# Meeting a Greasy Strand Ringed with Acids

The target is a Rieske (2Fe-2S) protein from a Bdellovibrionales bacterium, and the sequence shown may be only one domain of it. Rieske proteins carry an iron-sulfur cluster and typically serve in electron transfer.

Target sequence: MPNFVKVAELDELNENAGLMVELEGEQVAIFLVDGKPLAVQDKCPHRGAPLSEGQRTGTVVRCPWHAAKFDLVTGKVLNPPARRDLHCYKAETRADGVYLSLERDATSNESSS

Starting binder, 69 residues: QRISREEAYDRVFEIIERFREERGLRGVLVLRVTHPDPDRPILRARFRFIDGDRIVDRYLEIEYDRDDQ

Here is the predicted structure of the unmutated complex.
Amino acid sequence: MPNFVKVAELDELNENAGLMVELEGEQVAIFLVDGKPLAVQDKCPHRGAPLSEGQRTGTVVRCPWHAAKFDLVTGKVLNPPARRDLHCYKAETRADGVYLSLERDATSNESSS
Amino acid sequence: QRISREEAYDRVFEIIERFREERGLRGVLVLRVTHPDPDRPILRARFRFIDGDRIVDRYLEIEYDRDDQ
């Protein structure tokens, strides 16, 4: 079973801005999209920009430094200058907070790894 | 101090990491960065460490050069 850890209060996550959490050395950006938490690596694979600070439109986030875009559902890179997909994590909201799992399921980003 | 926006983000993480090390904190870090005034080049970073029953909540602001000069 995935090991979920509470990383935030429900009121800390909103539709307007991302939240960065660091759990066990992993920096993770969490976004709320249509009421669902979507979690991806925070460091843009281009130069390490904080994706949690990026502009979000629907399920797409734009890196704040060099405008690479990523699909938050799949983790897929959508344009240069970034050239690698994001690692995705499982996140869920529960009655008492936001929970994150660092355990990686092969199906979380829909890649055929 | 005159630093770029990118350097200001790096400086935020450097300050937070130093804070963690000095206090021996090992739990979850939660970070939210905002720009409190869109017309001023200031980052506001609110950070929190959650390590079991230990909760530390702080913030800092860093002024940067608006065009990375």

The site poses a mixed chemical problem. The target offers greasy strand residues (Val7, Leu19, Met20, Val21), a patch around Pro50 and Trp65, and three acids, Glu12, Glu22 and Glu53. A binder has to cover the grease without leaving the acids badly matched. The starting design brings one long helix and a strand that pairs with the target's strand.

However plausible they look, the structures and binding outcomes here are computed, not measured. Each variant is compared with the parent sequence, meaning the best design so far.

## The binder's first strand and its arginine

Variant 1. What happens with asparagine in place of Gly27, in the loop before the first strand, and alanine in place of Arg32, on that strand?

Result: predicted affinity falls sharply, and the parent sequence stays. In the parent, Arg32's side chain hydrogen-bonds to the backbone of the target's Glu12 and Gly18 and lies against Leu19, while Gly27 only grazes Glu22. The variant's modelled pose is too uncertain to read new contacts. A likely reason is that alanine is too short and nonpolar to replace arginine's hydrogen bonds, though the two swaps are not separated.

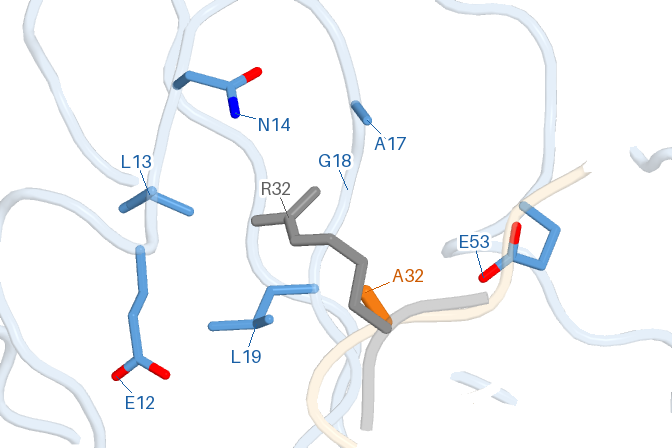
Alanine in place of Arg32, laid onto the earlier design's pose, with the old side chain gray, the new one orange and target residues including Glu12, Gly18 and Leu19 blue. The close-ups each come from a single predicted structure, whose polar contacts are dashed; a bond that most other predictions lack is treated as absent in the text.

Variant 2. Can the strand take more bulk, with phenylalanine in place of Val30 and leucine in place of Ile50 on the neighboring strand?

Result: this is expected to be a weaker binder, so the parent is kept. Val30 nestles against the target's Leu19 and Val21, and Ile50 makes only slight contact with Val7. The new contacts can't be trusted. Phenylalanine is much larger than valine and may not fit the same space, but leucine at 50 could share the blame.

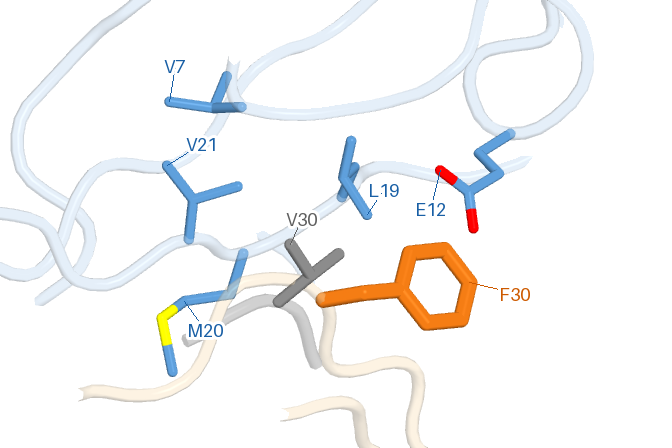
Phenylalanine in place of Val30, near the target's Val7, Leu19 and Val21.

Variant 3. What if two aromatics sit side by side, phenylalanine in place of Leu31 and tyrosine in place of Arg32?

Result: predicted affinity falls, and the parent sequence remains. Leu31 pairs backbone to backbone with the target's Met20 and also covers it with its side chain; Arg32 holds the backbone of Glu12 and Gly18. No reliable pose shows what replaces these contacts. Tyrosine is polar but lacks arginine's positive charge, which probably matters beside Glu12. The effect of Leu31 alone stays unknown.

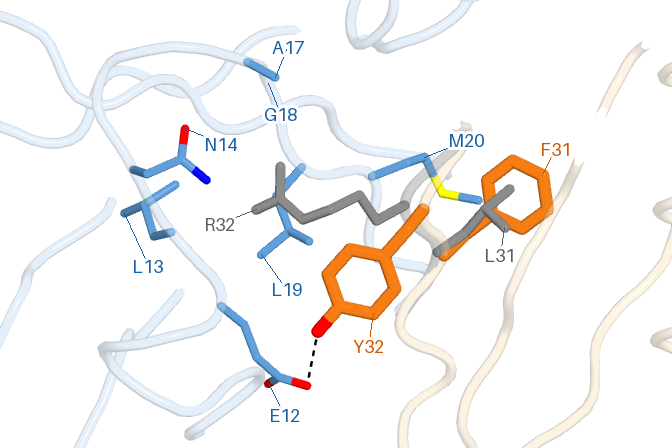
Tyrosine in place of Arg32 and phenylalanine in place of Leu31, near the target's Glu12, Gly18, Leu19 and Met20.

Variant 4. What does reversing charge do, with aspartate in place of both Arg32 and Arg48, the latter on the second strand?

Result: the variant is expected to be a much weaker binder and is set aside. In the parent, Arg48 forms a salt bridge with the target's Glu12, whose backbone Arg32 also holds. The model gives no dependable view of the new side chains. Placing two negative charges near an acid should cause repulsion, a plausible reason for the large drop.

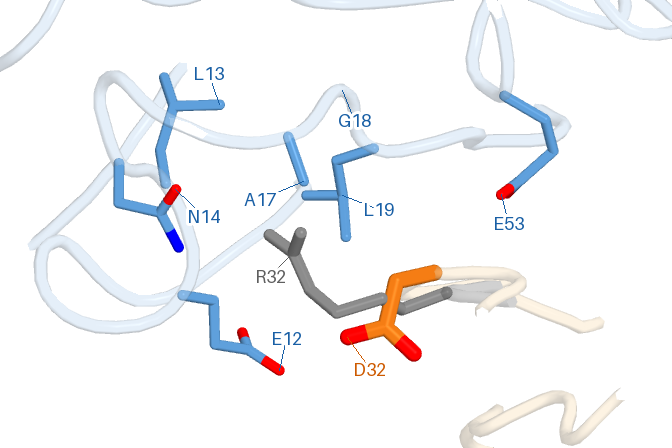
Aspartate in place of Arg32, laid onto the earlier design's pose, near the target's Glu12, Gly18 and Leu19.

## Along the paired strands

Variant 5. How does the strand respond to arginine in place of Val28 at its start, valine in place of Thr34 near its end, and alanine in place of Leu43 on the second strand?

Result: predicted affinity drops by a large margin, leaving the parent unchanged. Val28 rests on the target's Val7, Thr34 makes only marginal contact with Glu53, and Leu43 has no lasting contact with the target. The variant's own contacts are unresolved. Arginine puts a charge where a greasy side chain met another, which may well hurt, but three swaps came together.

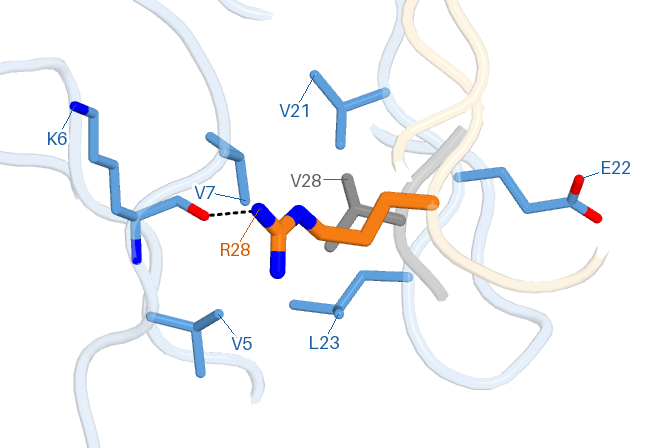
Arginine in place of Val28, near the target's Val7, Val21 and Leu23.

Variant 6. If the two arginines become greasy instead, with leucine in place of Arg32 and methionine in place of Arg48, does the site accept them?

Result: it is expected to be a weaker binder, and the parent sequence holds. At stake are Arg32's hydrogen bonds to the backbone of Glu12 and Gly18 and Arg48's salt bridge with Glu12. The replacements' contacts can't be read with confidence. Neither leucine nor methionine carries a charge to answer the target's acid, a likely cost that the pair of swaps can't assign to one position.

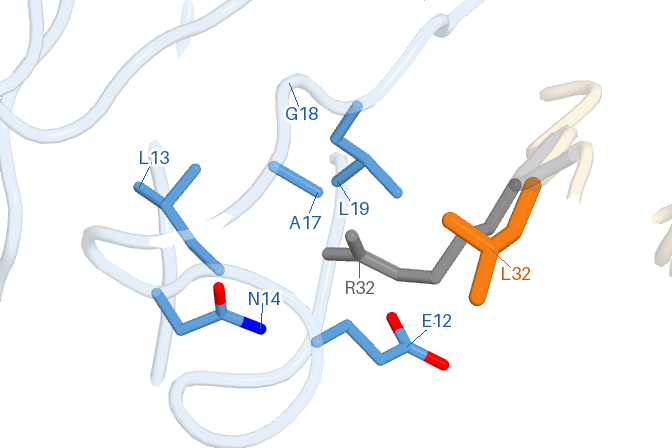
Leucine in place of Arg32, near the target's Glu12, Gly18 and Leu19.

Variant 7. Does the strand need its side chains if its backbone does the pairing? Try alanine in place of Leu29 and isoleucine in place of Thr34.

Result: predicted affinity falls, so the parent carries on. Leu29 pairs through its backbone with the target's Glu22 and also lays its side chain against that residue; Thr34 adds little, near Glu53. The new pose is not dependable. Alanine keeps a backbone but offers far less side-chain surface, which may explain the loss, unless isoleucine contributes.

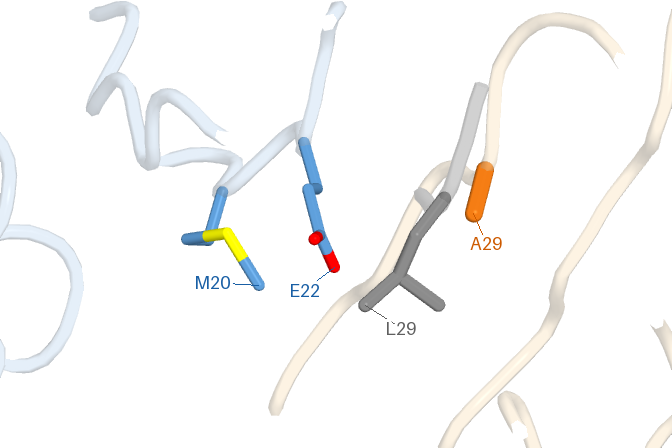
Alanine in place of Leu29, near the target's Met20 and Glu22.

## The helix face and the strand

Variant 8. What if the helix loses its aromatics, with valine in place of Tyr9 and isoleucine in place of Phe13, while asparagine replaces Leu29 on the strand?

Result: a much weaker binder is expected, and the parent stays. Tyr9 covers the target's Pro50, Glu53 and Trp65, Phe13 covers Met20, and Leu29 sits on Glu22. What the new residues touch is unclear. Valine has neither tyrosine's size nor its ring to set against Trp65, one probable cause among three swaps.

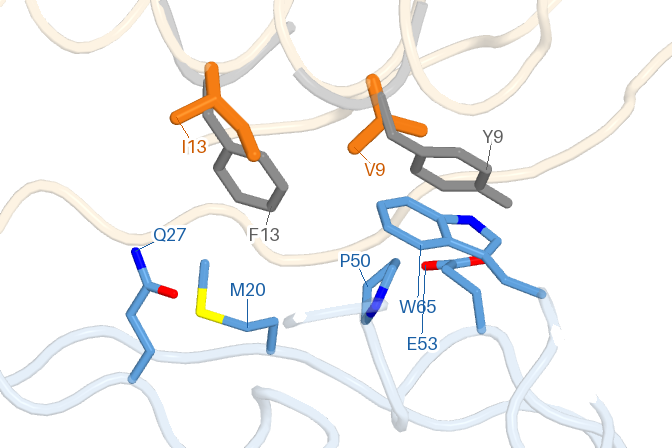
Valine in place of Tyr9 and isoleucine in place of Phe13, laid onto the earlier design's pose, near the target's Met20, Pro50, Glu53 and Trp65.

Variant 9. Would a longer, flexible side chain suit the strand's center? Here methionine takes the place of Val30, and glycine the place of Pro41 in a loop.

Result: predicted affinity rises, and this variant becomes the parent sequence. Met30 keeps the contacts with the target's Leu19 and Val21 and adds Glu12. Position 41 touches nothing on the target before or after, but the binder's His35 gains a hydrogen bond to Glu53. Methionine's extra length may help, though glycine's share is unknown.

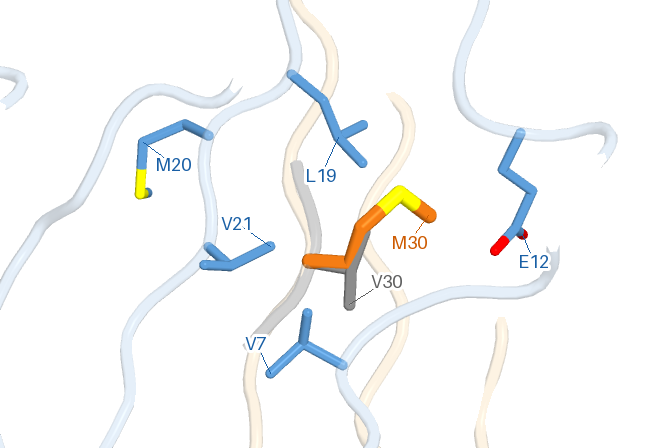
Methionine in place of Val30, near the target's Glu12, Leu19 and Val21.

Variant 10. Is phenylalanine's ring needed on the helix? Leucine goes in place of Phe13, and glutamate in place of Asp37 in a loop.

Result: this is expected to be a stronger binder, and it becomes the new parent. Yet the contacts look thinner: Phe13 packs against the target's Met20 and Gln27, Leu13 only skims them, and Met30 loses Glu12. Position 37 stays clear of the target throughout. Nothing in the contacts explains the gain.

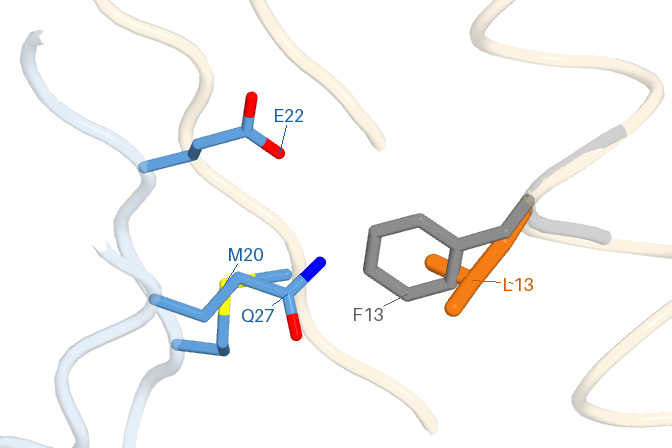
Leucine in place of Phe13, near the target's Met20, Glu22 and Gln27.

Variant 11. Can swaps away from the interface matter? Threonine replaces Asp57 on the third strand, and leucine replaces Asp68 near the chain's end.

Result: predicted affinity rises again, and the variant is carried forward as the parent. Neither position touches the target before or after; the one change at the interface is that Met30 regains Glu12. The contacts don't account for the gain. Removing two negative charges might ease repulsion from an acid-bearing target, but that is only an inference.

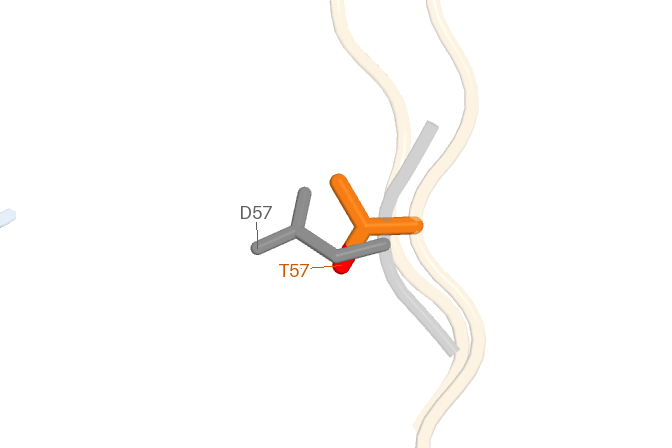
Threonine in place of Asp57, with no target residue close enough to be drawn.

## The strand's far end and the helix

Variant 12. What follows from leucine in place of Arg32 and tyrosine in place of His35, in the loop after the strand?

Result: predicted affinity falls steeply, and the parent sequence is retained. Leu32 rests on the target's Glu12 and Leu19 but loses arginine's hydrogen bonds to the backbone of Glu12 and Gly18. Tyr35 packs against Glu53 where His35 hydrogen-bonded to it. Losing polar contacts for greasy ones is a likely cost, though the whole pose also shifts.

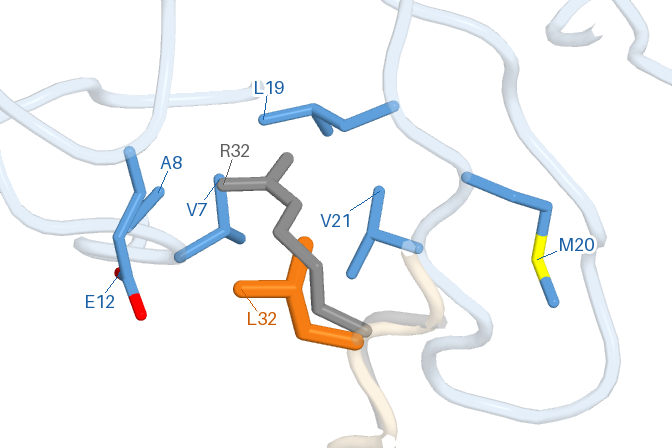
Leucine in place of Arg32, with the old binder laid onto the new pose, near the target's Glu12, Leu19 and Val21.

Variant 13. Now tyrosine replaces Asp10 on the helix, valine returns in place of Met30, and tyrosine again replaces His35. Where does the balance land?

Result: predicted affinity is essentially unchanged, so the parent stays. Asp10 has no lasting contact, whereas Tyr10 lies on the target's Trp65 and hydrogen-bonds to the backbone of Arg47. Val30 keeps Leu19 and Val21 but gives up Glu12. Tyr35 both packs on and hydrogen-bonds to Glu53. Gains and losses may simply cancel.

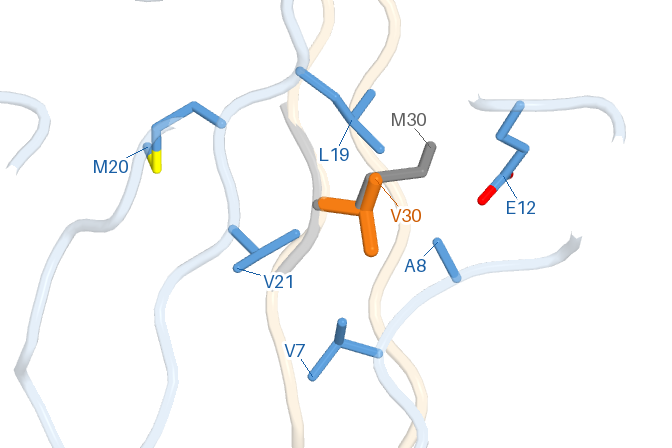
Valine in place of Met30, near the target's Glu12, Leu19 and Val21.

Variant 14. Keep tyrosine in place of Asp10 and valine in place of Met30, leave His35 alone, and put isoleucine in place of Val28. What changes?

Result: the variant is expected to be a stronger binder and becomes the parent sequence. Tyr10 packs on the target's Trp65, Val30 holds Leu19 and Val21 without Glu12, and Ile28 touches Leu23 as well as Val7. Isoleucine's slightly larger greasy surface is a reasonable partial explanation, but the swaps arrive together.

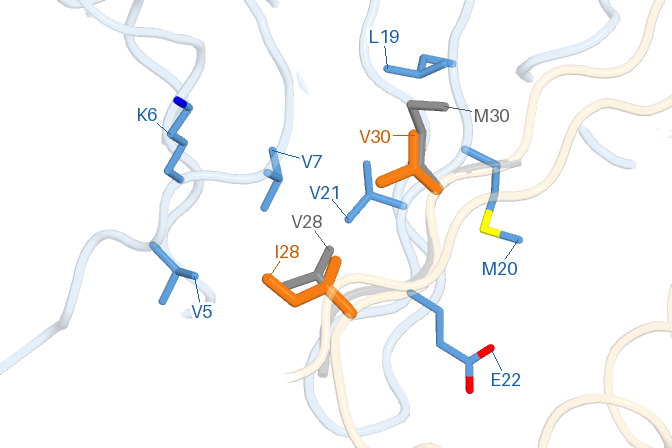
Valine in place of Met30 and isoleucine in place of Val28, near the target's Val7, Leu19 and Val21.

Variant 15. What if methionine comes back in place of Val30, with histidine in place of Val33 further along the strand?

Result: predicted affinity falls heavily, and the parent is kept. Met30 regains the target's Glu12 but loses Val21. His33 still packs on Glu53, as Val33 did, and adds a hydrogen bond to it. On contacts alone this looks like a fair trade, so they don't explain the size of the drop.

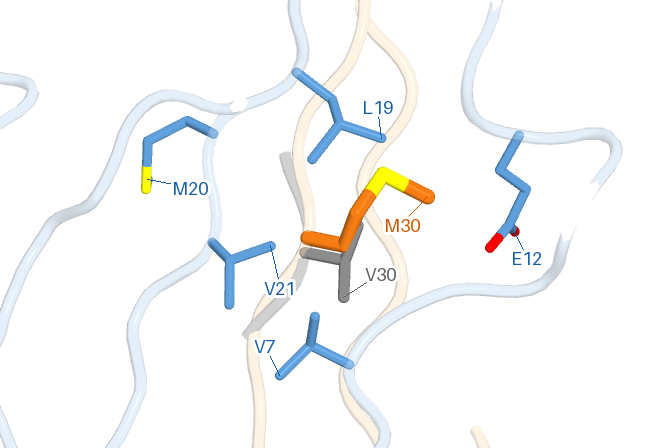
Methionine in place of Val30, near the target's Glu12, Leu19 and Val21.

Variant 16. Can threonine stand in place of Tyr9 on the helix while phenylalanine stands in place of Arg32 on the strand?

Result: a weaker binder is expected, and the parent sequence stands. Thr9 still meets the target's Pro50 and Trp65. Phe32 packs on Ala17 and Leu19, but Arg32's hydrogen bond to the backbone of Glu12 is gone. Phenylalanine can't supply that polar contact, a probable reason, with threonine's smaller size a possible second.

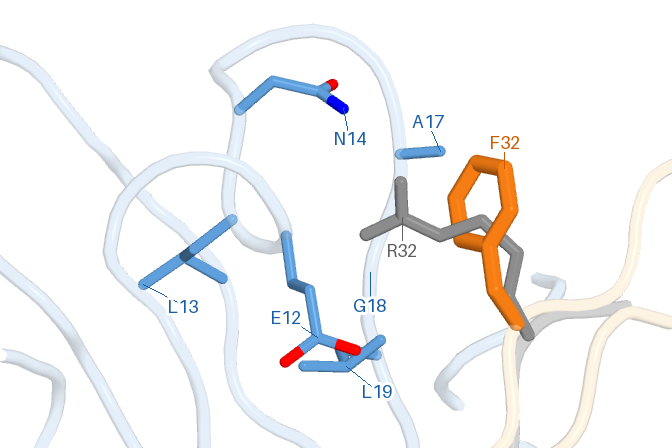
Phenylalanine in place of Arg32, near the target's Glu12, Ala17 and Leu19.

## The whole interface

The best design overall is variant 14, predicted to bind far more strongly than the start. Whether it binds in reality is unknown.

Final sequence: QRISREEAYYRVLEIIERFREERGLRGILVLRVTHPEPDRGILRARFRFIDGDRIVTRYLEIEYDRDLQ

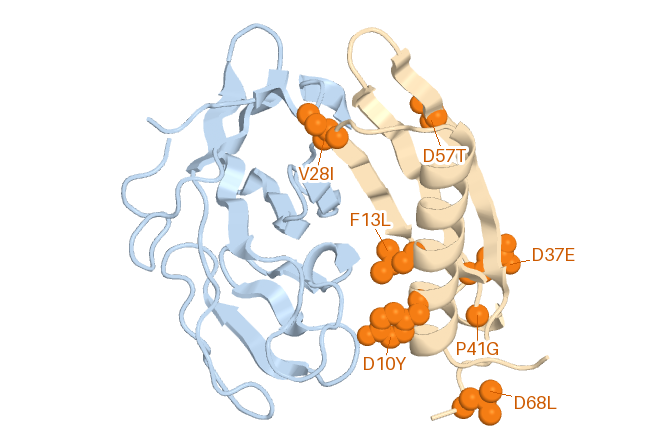
The whole final complex, with the target pale blue, the binder pale orange and the side chains that differ from the start as orange spheres.

## What this target wants from a binder

The predictions favor a greasy strand flanked by positive charge. Arg32 gives the steadiest lesson: alanine, tyrosine, aspartate, leucine and phenylalanine all come with a predicted loss. Each had a companion swap, but together they argue for a long, charged side chain that can hydrogen-bond to the backbone of the target's Glu12. Arg48, and Arg46 in the final model, form salt bridges with Glu12, while the helix's Arg5 and Arg20 do so with Glu53 and Glu22. Acids facing these residues are best avoided.

Along the strand, position 28 favors a greasy side chain against Val7 and Leu23; isoleucine appears in a gain, arginine in a large loss. Leu29 and Leu31 are best left as they are, since their replacements appear only in losing variants. Position 30 is less settled: valine and methionine each appear in gains, whereas phenylalanine appears in a loss. Val33 is also safer kept, though its one test was shared with methionine at 30.

On the helix, Tyr9 and Tyr10 set aromatic rings against Trp65. Smaller residues at 9 come only with losses, and tyrosine at 10 with a gain or no change. Position 13 tolerates leucine, so heavy packing there seems unnecessary. Finally, swaps that never touch the target accompany some gains, a reminder that contacts tell only part of the story.